# Molecular Recognition of a Zebrafish Lectin by a Minibinder

The target was D-galactoside-specific lectin isoform X1 from Danio rerio.

Target sequence: MLLNFGLLISYVPDDYNLMFAKTVVICEGHLGVVKCGPMSGIVIFDANYGRTDNTTCLRRPHRRHLNTNCTSPNTLDIVTKSCAGRHCILAASNDVFSDPCIGTRKYLKVVFGCAGYDR

Starting binder: VSEEAKEVFKAILAALLEAAAKMPPEDQKNVVKILGSAKSFEDFKKMVLGEDGDEDEPSPFDSLVQLFVSEGLMSPEEAAKRREEAKKALEAQ

Here is the predicted structure of the unmutated complex.
Amino acid sequence: MLLNFGLLISYVPDDYNLMFAKTVVICEGHLGVVKCGPMSGIVIFDANYGRTDNTTCLRRPHRRHLNTNCTSPNTLDIVTKSCAGRHCILAASNDVFSDPCIGTRKYLKVVFGCAGYDR
Amino acid sequence: VSEEAKEVFKAILAALLEAAAKMPPEDQKNVVKILGSAKSFEDFKKMVLGEDGDEDEPSPFDSLVQLFVSEGLMSPEEAAKRREEAKKALEAQ
Repeated sequence: MLLNFGLLISYVPDDYNLMFAKTVVICEGHLGVVKCGPMSGIVIFDANYGRTDNTTCLRRPHRRHLNTNCTSPNTLDIVTKSCAGRHCILAASNDVFSDPCIGTRKYLKVVFGCAGYDR
Repeated sequence: VSEEAKEVFKAILAALLEAAAKMPPEDQKNVVKILGSAKSFEDFKKMVLGEDGDEDEPSPFDSLVQLFVSEGLMSPEEAAKRREEAKKALEAQ
């Protein structure tokens, strides 16, 4: 008796959801939410707390010299662990990620997708 | 800063912390880190007012309250009430 007839037709990998990567930007001092639908889990593709441009989370462009080579190598690991389910709240804070560049207004940028089916 | 304004801020912070306690523990830790950065009335004032002159960017307080509404931890009506209380407390000082 082949027990897998129903299982063979039910399985489509969630690779389709990975084709629609989403980006969240959270300015320093703020909270942000990363969530997927009820049948999806979060997959973190990339994350950085710091600054890699001169426009994001700035009220006035280039009023000051900014460090645009500001990266925190632990960001991806920290965010991946915080967002292991289908929902997480992230704080863009030096207390969470350490300060990779003192004196530069920072932001948390997360690139993620939703893995589409029950865990 | 008037004692009335200080009591309003304490009441608002207490309400936010009580709402945050309903979250999963990991999310609660991150919320508390943002709230804990408001150690003085001046810190809370900056949280409510945000940076000068950019009305297109929500303040940290506005972002927090809006997140609480979206997560079902606070009604839209309570959020509006807390925003108005904070605004009035800052005007009264």

All structures and changes in binding described here were predicted by computation, and none was confirmed by measurement.

## The ends of helix 4, and helix 2

The first mutation, P60M, replaced a proline at the start of the binder's helix 4 that rested against the target's His30. The prediction was a far worse binder, and the starting sequence remained the working design. No reliable bound arrangement emerged. Proline's rigid ring may have shaped the start of the helix in a way that methionine could not.

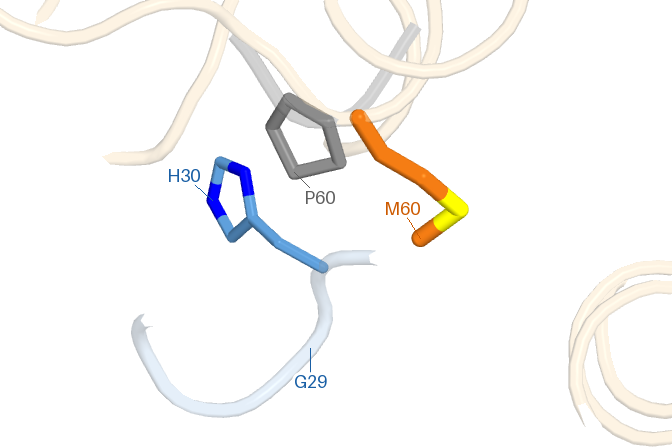
P60M near the target's Gly29 and His30, overlaid on the earlier pose, with the old side chain gray, the new one orange and target residues blue. Each close-up shows one of several predicted models, with close polar atoms joined by dashes; the text follows the consensus of the predictions, so the two can differ.

The next mutant combined K33G and E71N. In helix 2, the binder's Lys33 had lain against the target's Val96, while Glu71, late in helix 4, had formed a salt bridge with the target's Lys35 and a hydrogen bond with His87. Introduced into the working design, the pair produced a large predicted loss in binding and was discarded. The complex could not be placed with confidence. Glycine removed a side chain and asparagine a charge, and either could have been responsible.

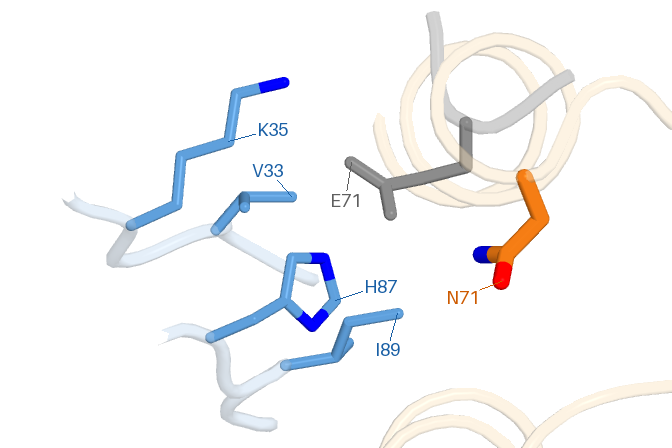
E71N, overlaid on the earlier pose, with the target's Val33, Lys35, His87 and Ile89.

E71P changed only the glutamate that engaged the target's Lys35 and His87. It left the binder's modelled hold far looser and was dropped. Again the binding geometry was uncertain. Proline could supply neither polar interaction and, lacking a backbone NH, may also have distorted the helix.

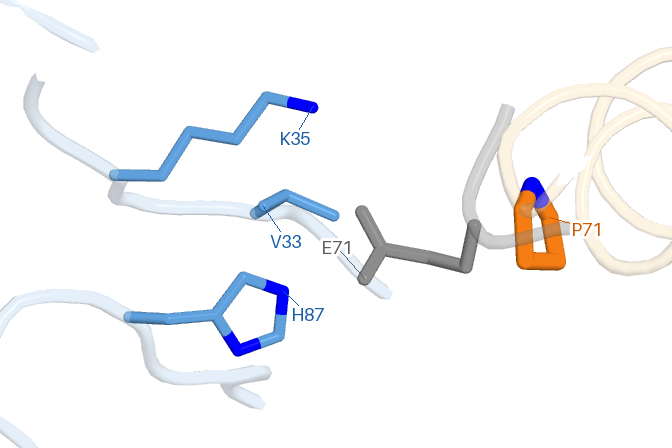
E71P, overlaid on the earlier pose, with the target's Val33, Lys35 and His87.

## The loop leading into helix 4

G50D, at a binder loop position with no lasting target contact, left predicted binding about as it was and was not kept. The aspartate found no steady partner either, which probably explained why the added charge mattered little.

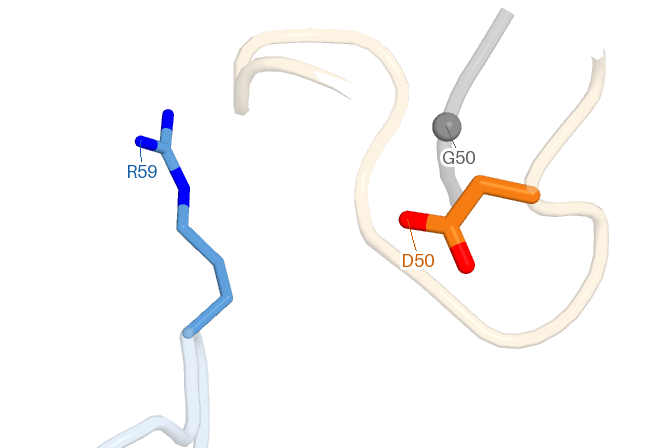
G50D with the target's Arg59.

D54W replaced a loop aspartate that had leaned on the target's Arg59. Compared with the working design, its computed binding was judged better, and it was carried forward. Trp54 lay against the target's Glu28 and Arg105. Nearby, the binder's Glu55 gained a salt bridge to the target's Arg60, and Asp56 a hydrogen bond to the target's His30. An indole offers a broad face to long charged side chains, especially arginine, and this may have settled the whole loop.

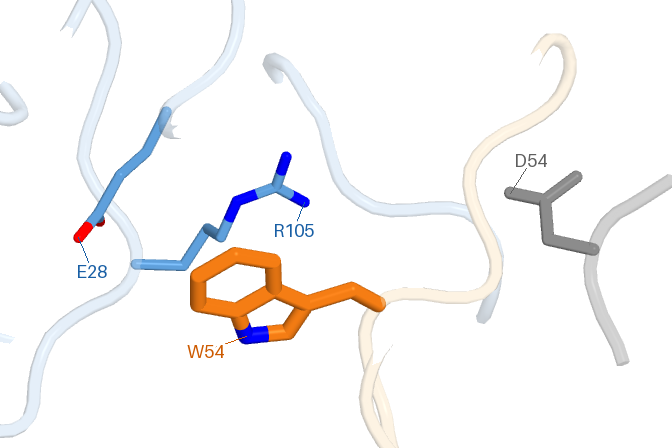
D54W with the target's Glu28 and Arg105, the old binder overlaid on the new pose.

W54E and E57Q then removed that tryptophan from the target's Glu28 and Arg105 and neutralized a glutamate that, in this model, paired with the target's Arg59. The result was a worse predicted binder, so the working design stood. Glu54 touched Arg59 and formed a salt bridge with Arg105, but Gln57 only grazed the target's Cys27 and Cys57, and the recent gains of the binder's Glu55 and Asp56 vanished. The new ion pair apparently did not cover the losses, though the two mutations could not be separated.

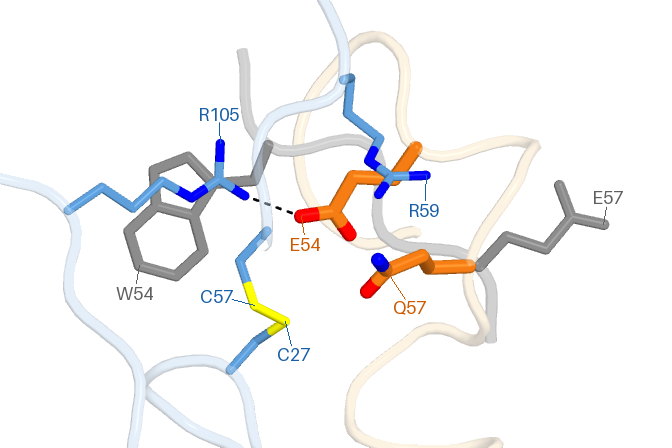
W54E and E57Q with the target's Cys27, Cys57, Arg59 and Arg105, the old binder overlaid on the new pose.

## Helix 2 and the target's strands

K33Y exchanged the lysine lying on the target's Val96 for an aromatic residue. In the working design it produced a large computed loss in binding and was rejected. Tyr33 reached both Asp95 and Val96 of the target, but the binder's Val31 lost the target's Leu31, Trp54 slid from Glu28 toward Cys57 and Leu58, and Glu55 lost its salt bridge. The stiff ring may have shifted the binder, at a cost exceeding any local benefit.

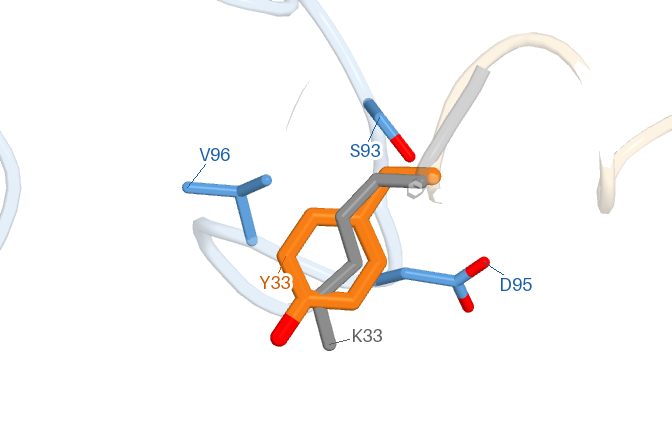
K33Y with the target's Ser93, Asp95 and Val96.

N30M removed an asparagine that hydrogen-bonded to the backbone of the target's Ile89 and touched Ala91. It left the predicted hold looser and was set aside. Met30 fitted against Ile89, Leu90 and Ala91 without the hydrogen bond, while the binder's Trp54 left Glu28 and Asp56 left His30. Nonpolar contact seemed a poor substitute for an amide that satisfied the backbone of a strand.

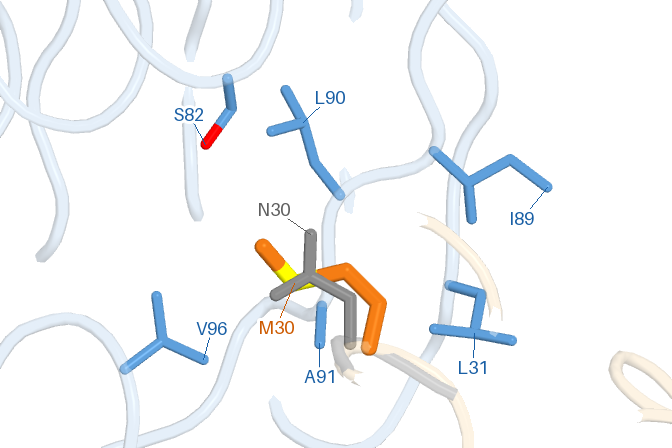
N30M with the target's Leu31, Ser82, Ile89, Leu90, Ala91 and Val96.

N30L replaced the same asparagine, together with L64F at a helix 4 leucine that touched the target's Leu31. These two nonpolar substitutions greatly weakened predicted binding and were not retained. No dependable complex was obtained. Loss of the backbone hydrogen bond, crowding by phenylalanine, or both could have accounted for it.

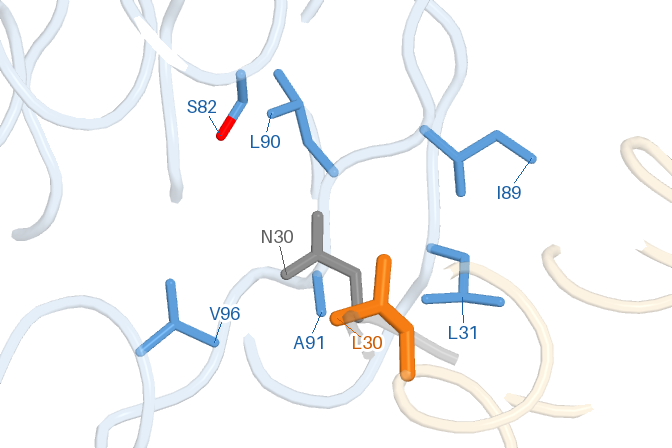
N30L with the target's Leu31, Ser82, Ile89, Leu90, Ala91 and Val96.

## Helix 4 at the target's His30 and Leu31

S63N altered a serine that touched and hydrogen-bonded to the target's His30. Its modelled binding was judged better, and the mutant became the working design. Asn63 stayed against His30 and formed a hydrogen bond to the backbone of the target's Leu31. The backbone of the binder's Pro58 now bonded to His30, while Asp56 gave up its polar links to His30 and Arg105. Asparagine's extra reach probably let it anchor on the strand itself.

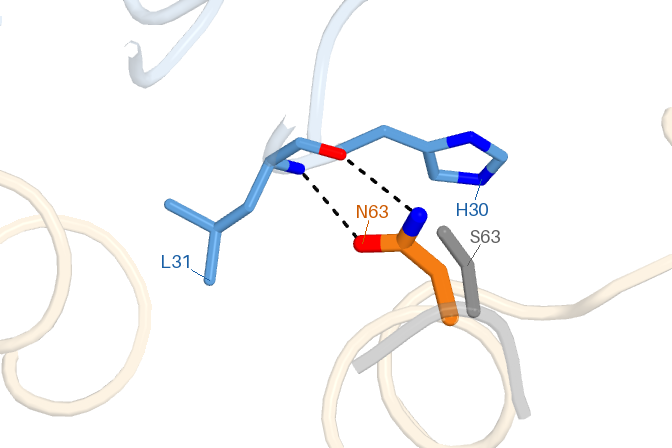
S63N with the target's His30 and Leu31.

N63Q lengthened that side chain, poised between the target's His30 and the Leu31 backbone, by one methylene. A far worse binder was predicted, and asparagine stayed. The mutant had no well-defined binding mode. Since the amide group was unchanged, length was the likely problem: serine seemed too short to reach the backbone and glutamine too long to fit.

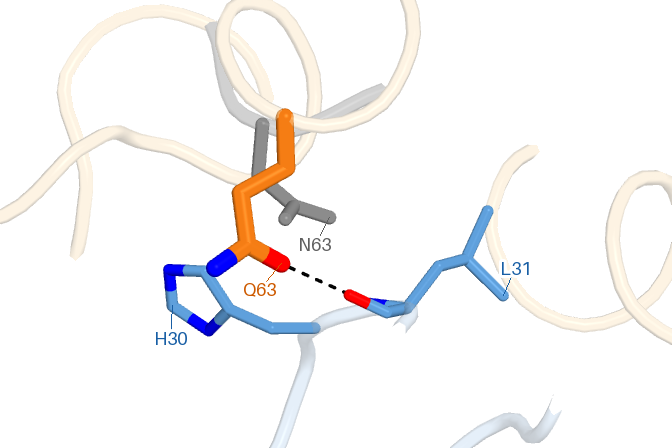
N63Q with the target's His30 and Leu31.

## Helix positions flanking the interface

V32R changed a helix 2 valine that had no persistent contact with the target. Introduced into the working design, it produced a predicted gain in binding and was adopted. Arg32 made no lasting contact either, so the interface did not explain the result. Arginine favors helices more than valine does and may have steadied the binder.

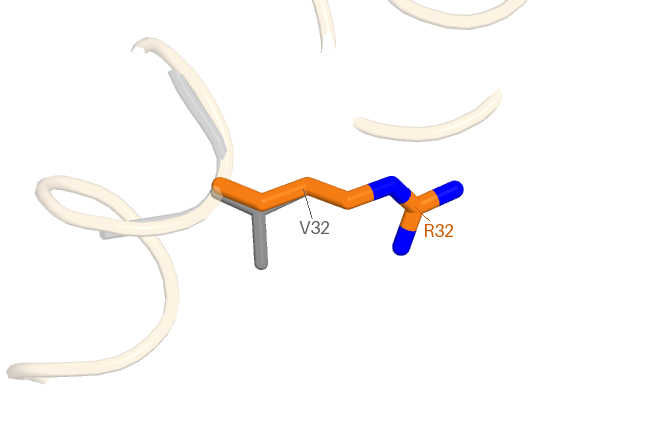
V32R, with no target residue near enough to be drawn.

F61L, at a helix 4 phenylalanine that likewise lacked a steady target partner, left the computed hold essentially as it was and was not taken up. Leu61 also stayed clear of the target, and a smaller hydrophobic side chain seemed to serve equally well.

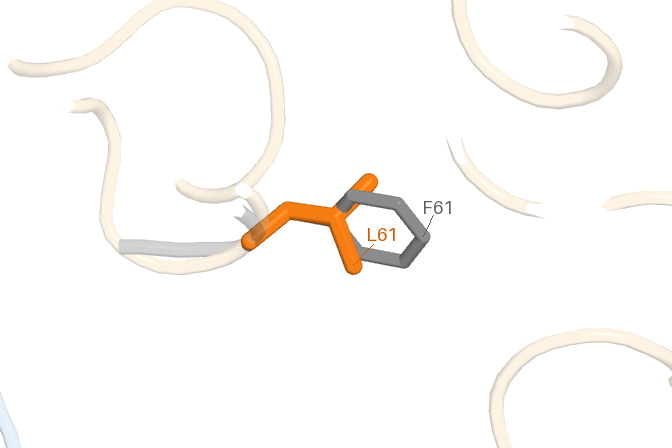
F61L, with no target residue near enough to be drawn.

## The loop–helix junction and the contact with Ile89

P60L replaced the proline opening helix 4, which by then rested on the target's Gly29. This mutation greatly weakened predicted binding and was abandoned. Leu60 touched His30 instead, while the binder's Pro58 lost its packing on His30, Asn30 lost the target's Leu90, and Glu26 lost Ser82. As with methionine, a larger nonpolar group seemed unable to sit here without disturbing the fit.

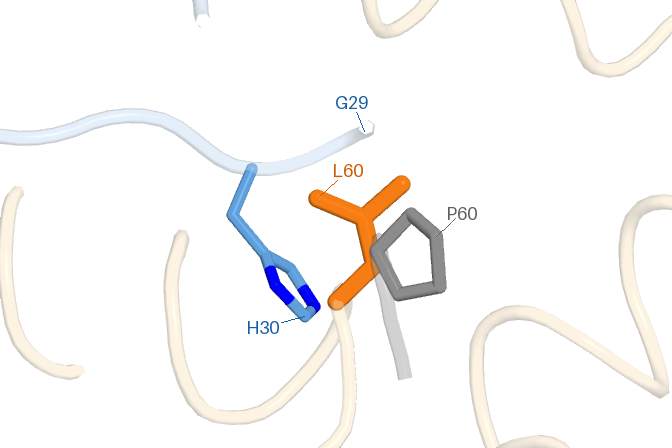
P60L with the target's Gly29 and His30.

E57K reversed the charge of a loop glutamate then paired with the target's Arg105. Its predicted binding was judged worse, and the glutamate was kept. Lys57 found no stable partner, and the binder's Pro58 and Asn30 again lost their packing on His30 and Leu90. Repulsion from the target's nearby arginines was a plausible cause.

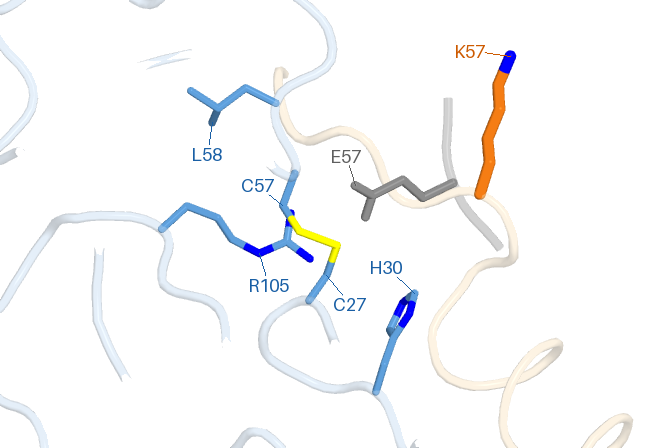
E57K with the target's Cys27, His30, Cys57, Leu58 and Arg105.

M23L and P60R together changed a loop methionine lying on the target's Ile89 and the proline on its Gly29. The prediction was a better binder, and both were carried forward. Leu23 preserved the Ile89 contact, and the binder's Arg60 spanned Gly29 and His30. Unlike methionine or leucine, arginine may have laid its stem on this surface while turning a charged tip toward water. Neither mutation was tried alone, so neither could be given the credit.

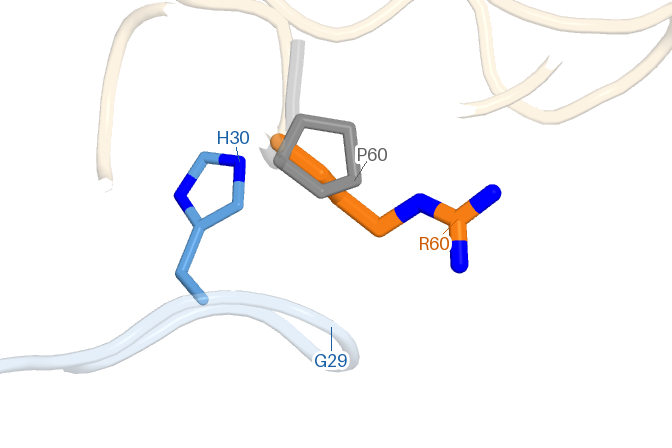
P60R with the target's Gly29 and His30.

## What the target favored

The best design carried M23L, V32R, D54W, P60R and S63N. It was predicted to bind far better than the starting design, with a confidently modelled interface.

Final binder: VSEEAKEVFKAILAALLEAAAKLPPEDQKNVRKILGSAKSFEDFKKMVLGEDGWEDEPSRFDNLVQLFVSEGLMSPEEAAKRREEAKKALEAQ

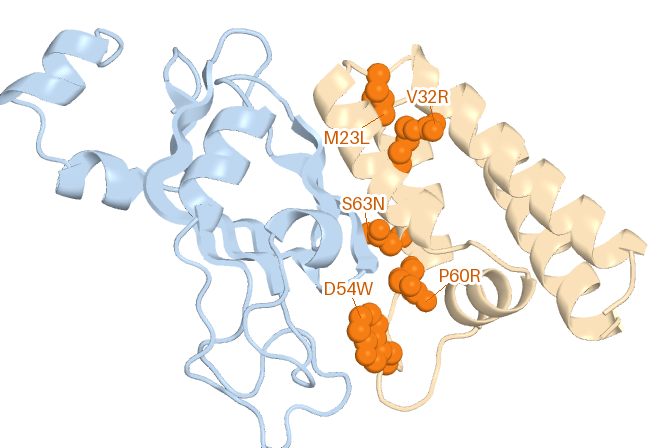
The final complex, with the target pale blue, the binder pale orange and side chains that differ from the start as orange spheres.

The predictions favored a binder that covered the target's strands with aliphatic side chains: Leu23 on Ile89, Val31 and Ile34 on Leu31, and Leu67 across Leu31, Gly32, Val33 and Ile89. Most of these positions were never varied. Short polar side chains anchored that patch, with the binder's Asp27 and Asn30 bonding to the Ile89 backbone and Asn63 to the Leu31 backbone.

At the margins, the models favored the binder's Lys33 on Val96, Glu71 at His87, and tryptophan at position 54 against Glu28 and Arg105, within an acidic loop facing the target's arginines. Binder position 60 accepted proline or, alongside Leu23, arginine.

The predictions argued against methionine or leucine at binder position 60, nonpolar replacements for Asn30, tyrosine at 33, lysine at 57, glutamine at 63 and proline at 71. Added local contact was no benefit when it came with the loss of a backbone hydrogen bond or of contacts elsewhere.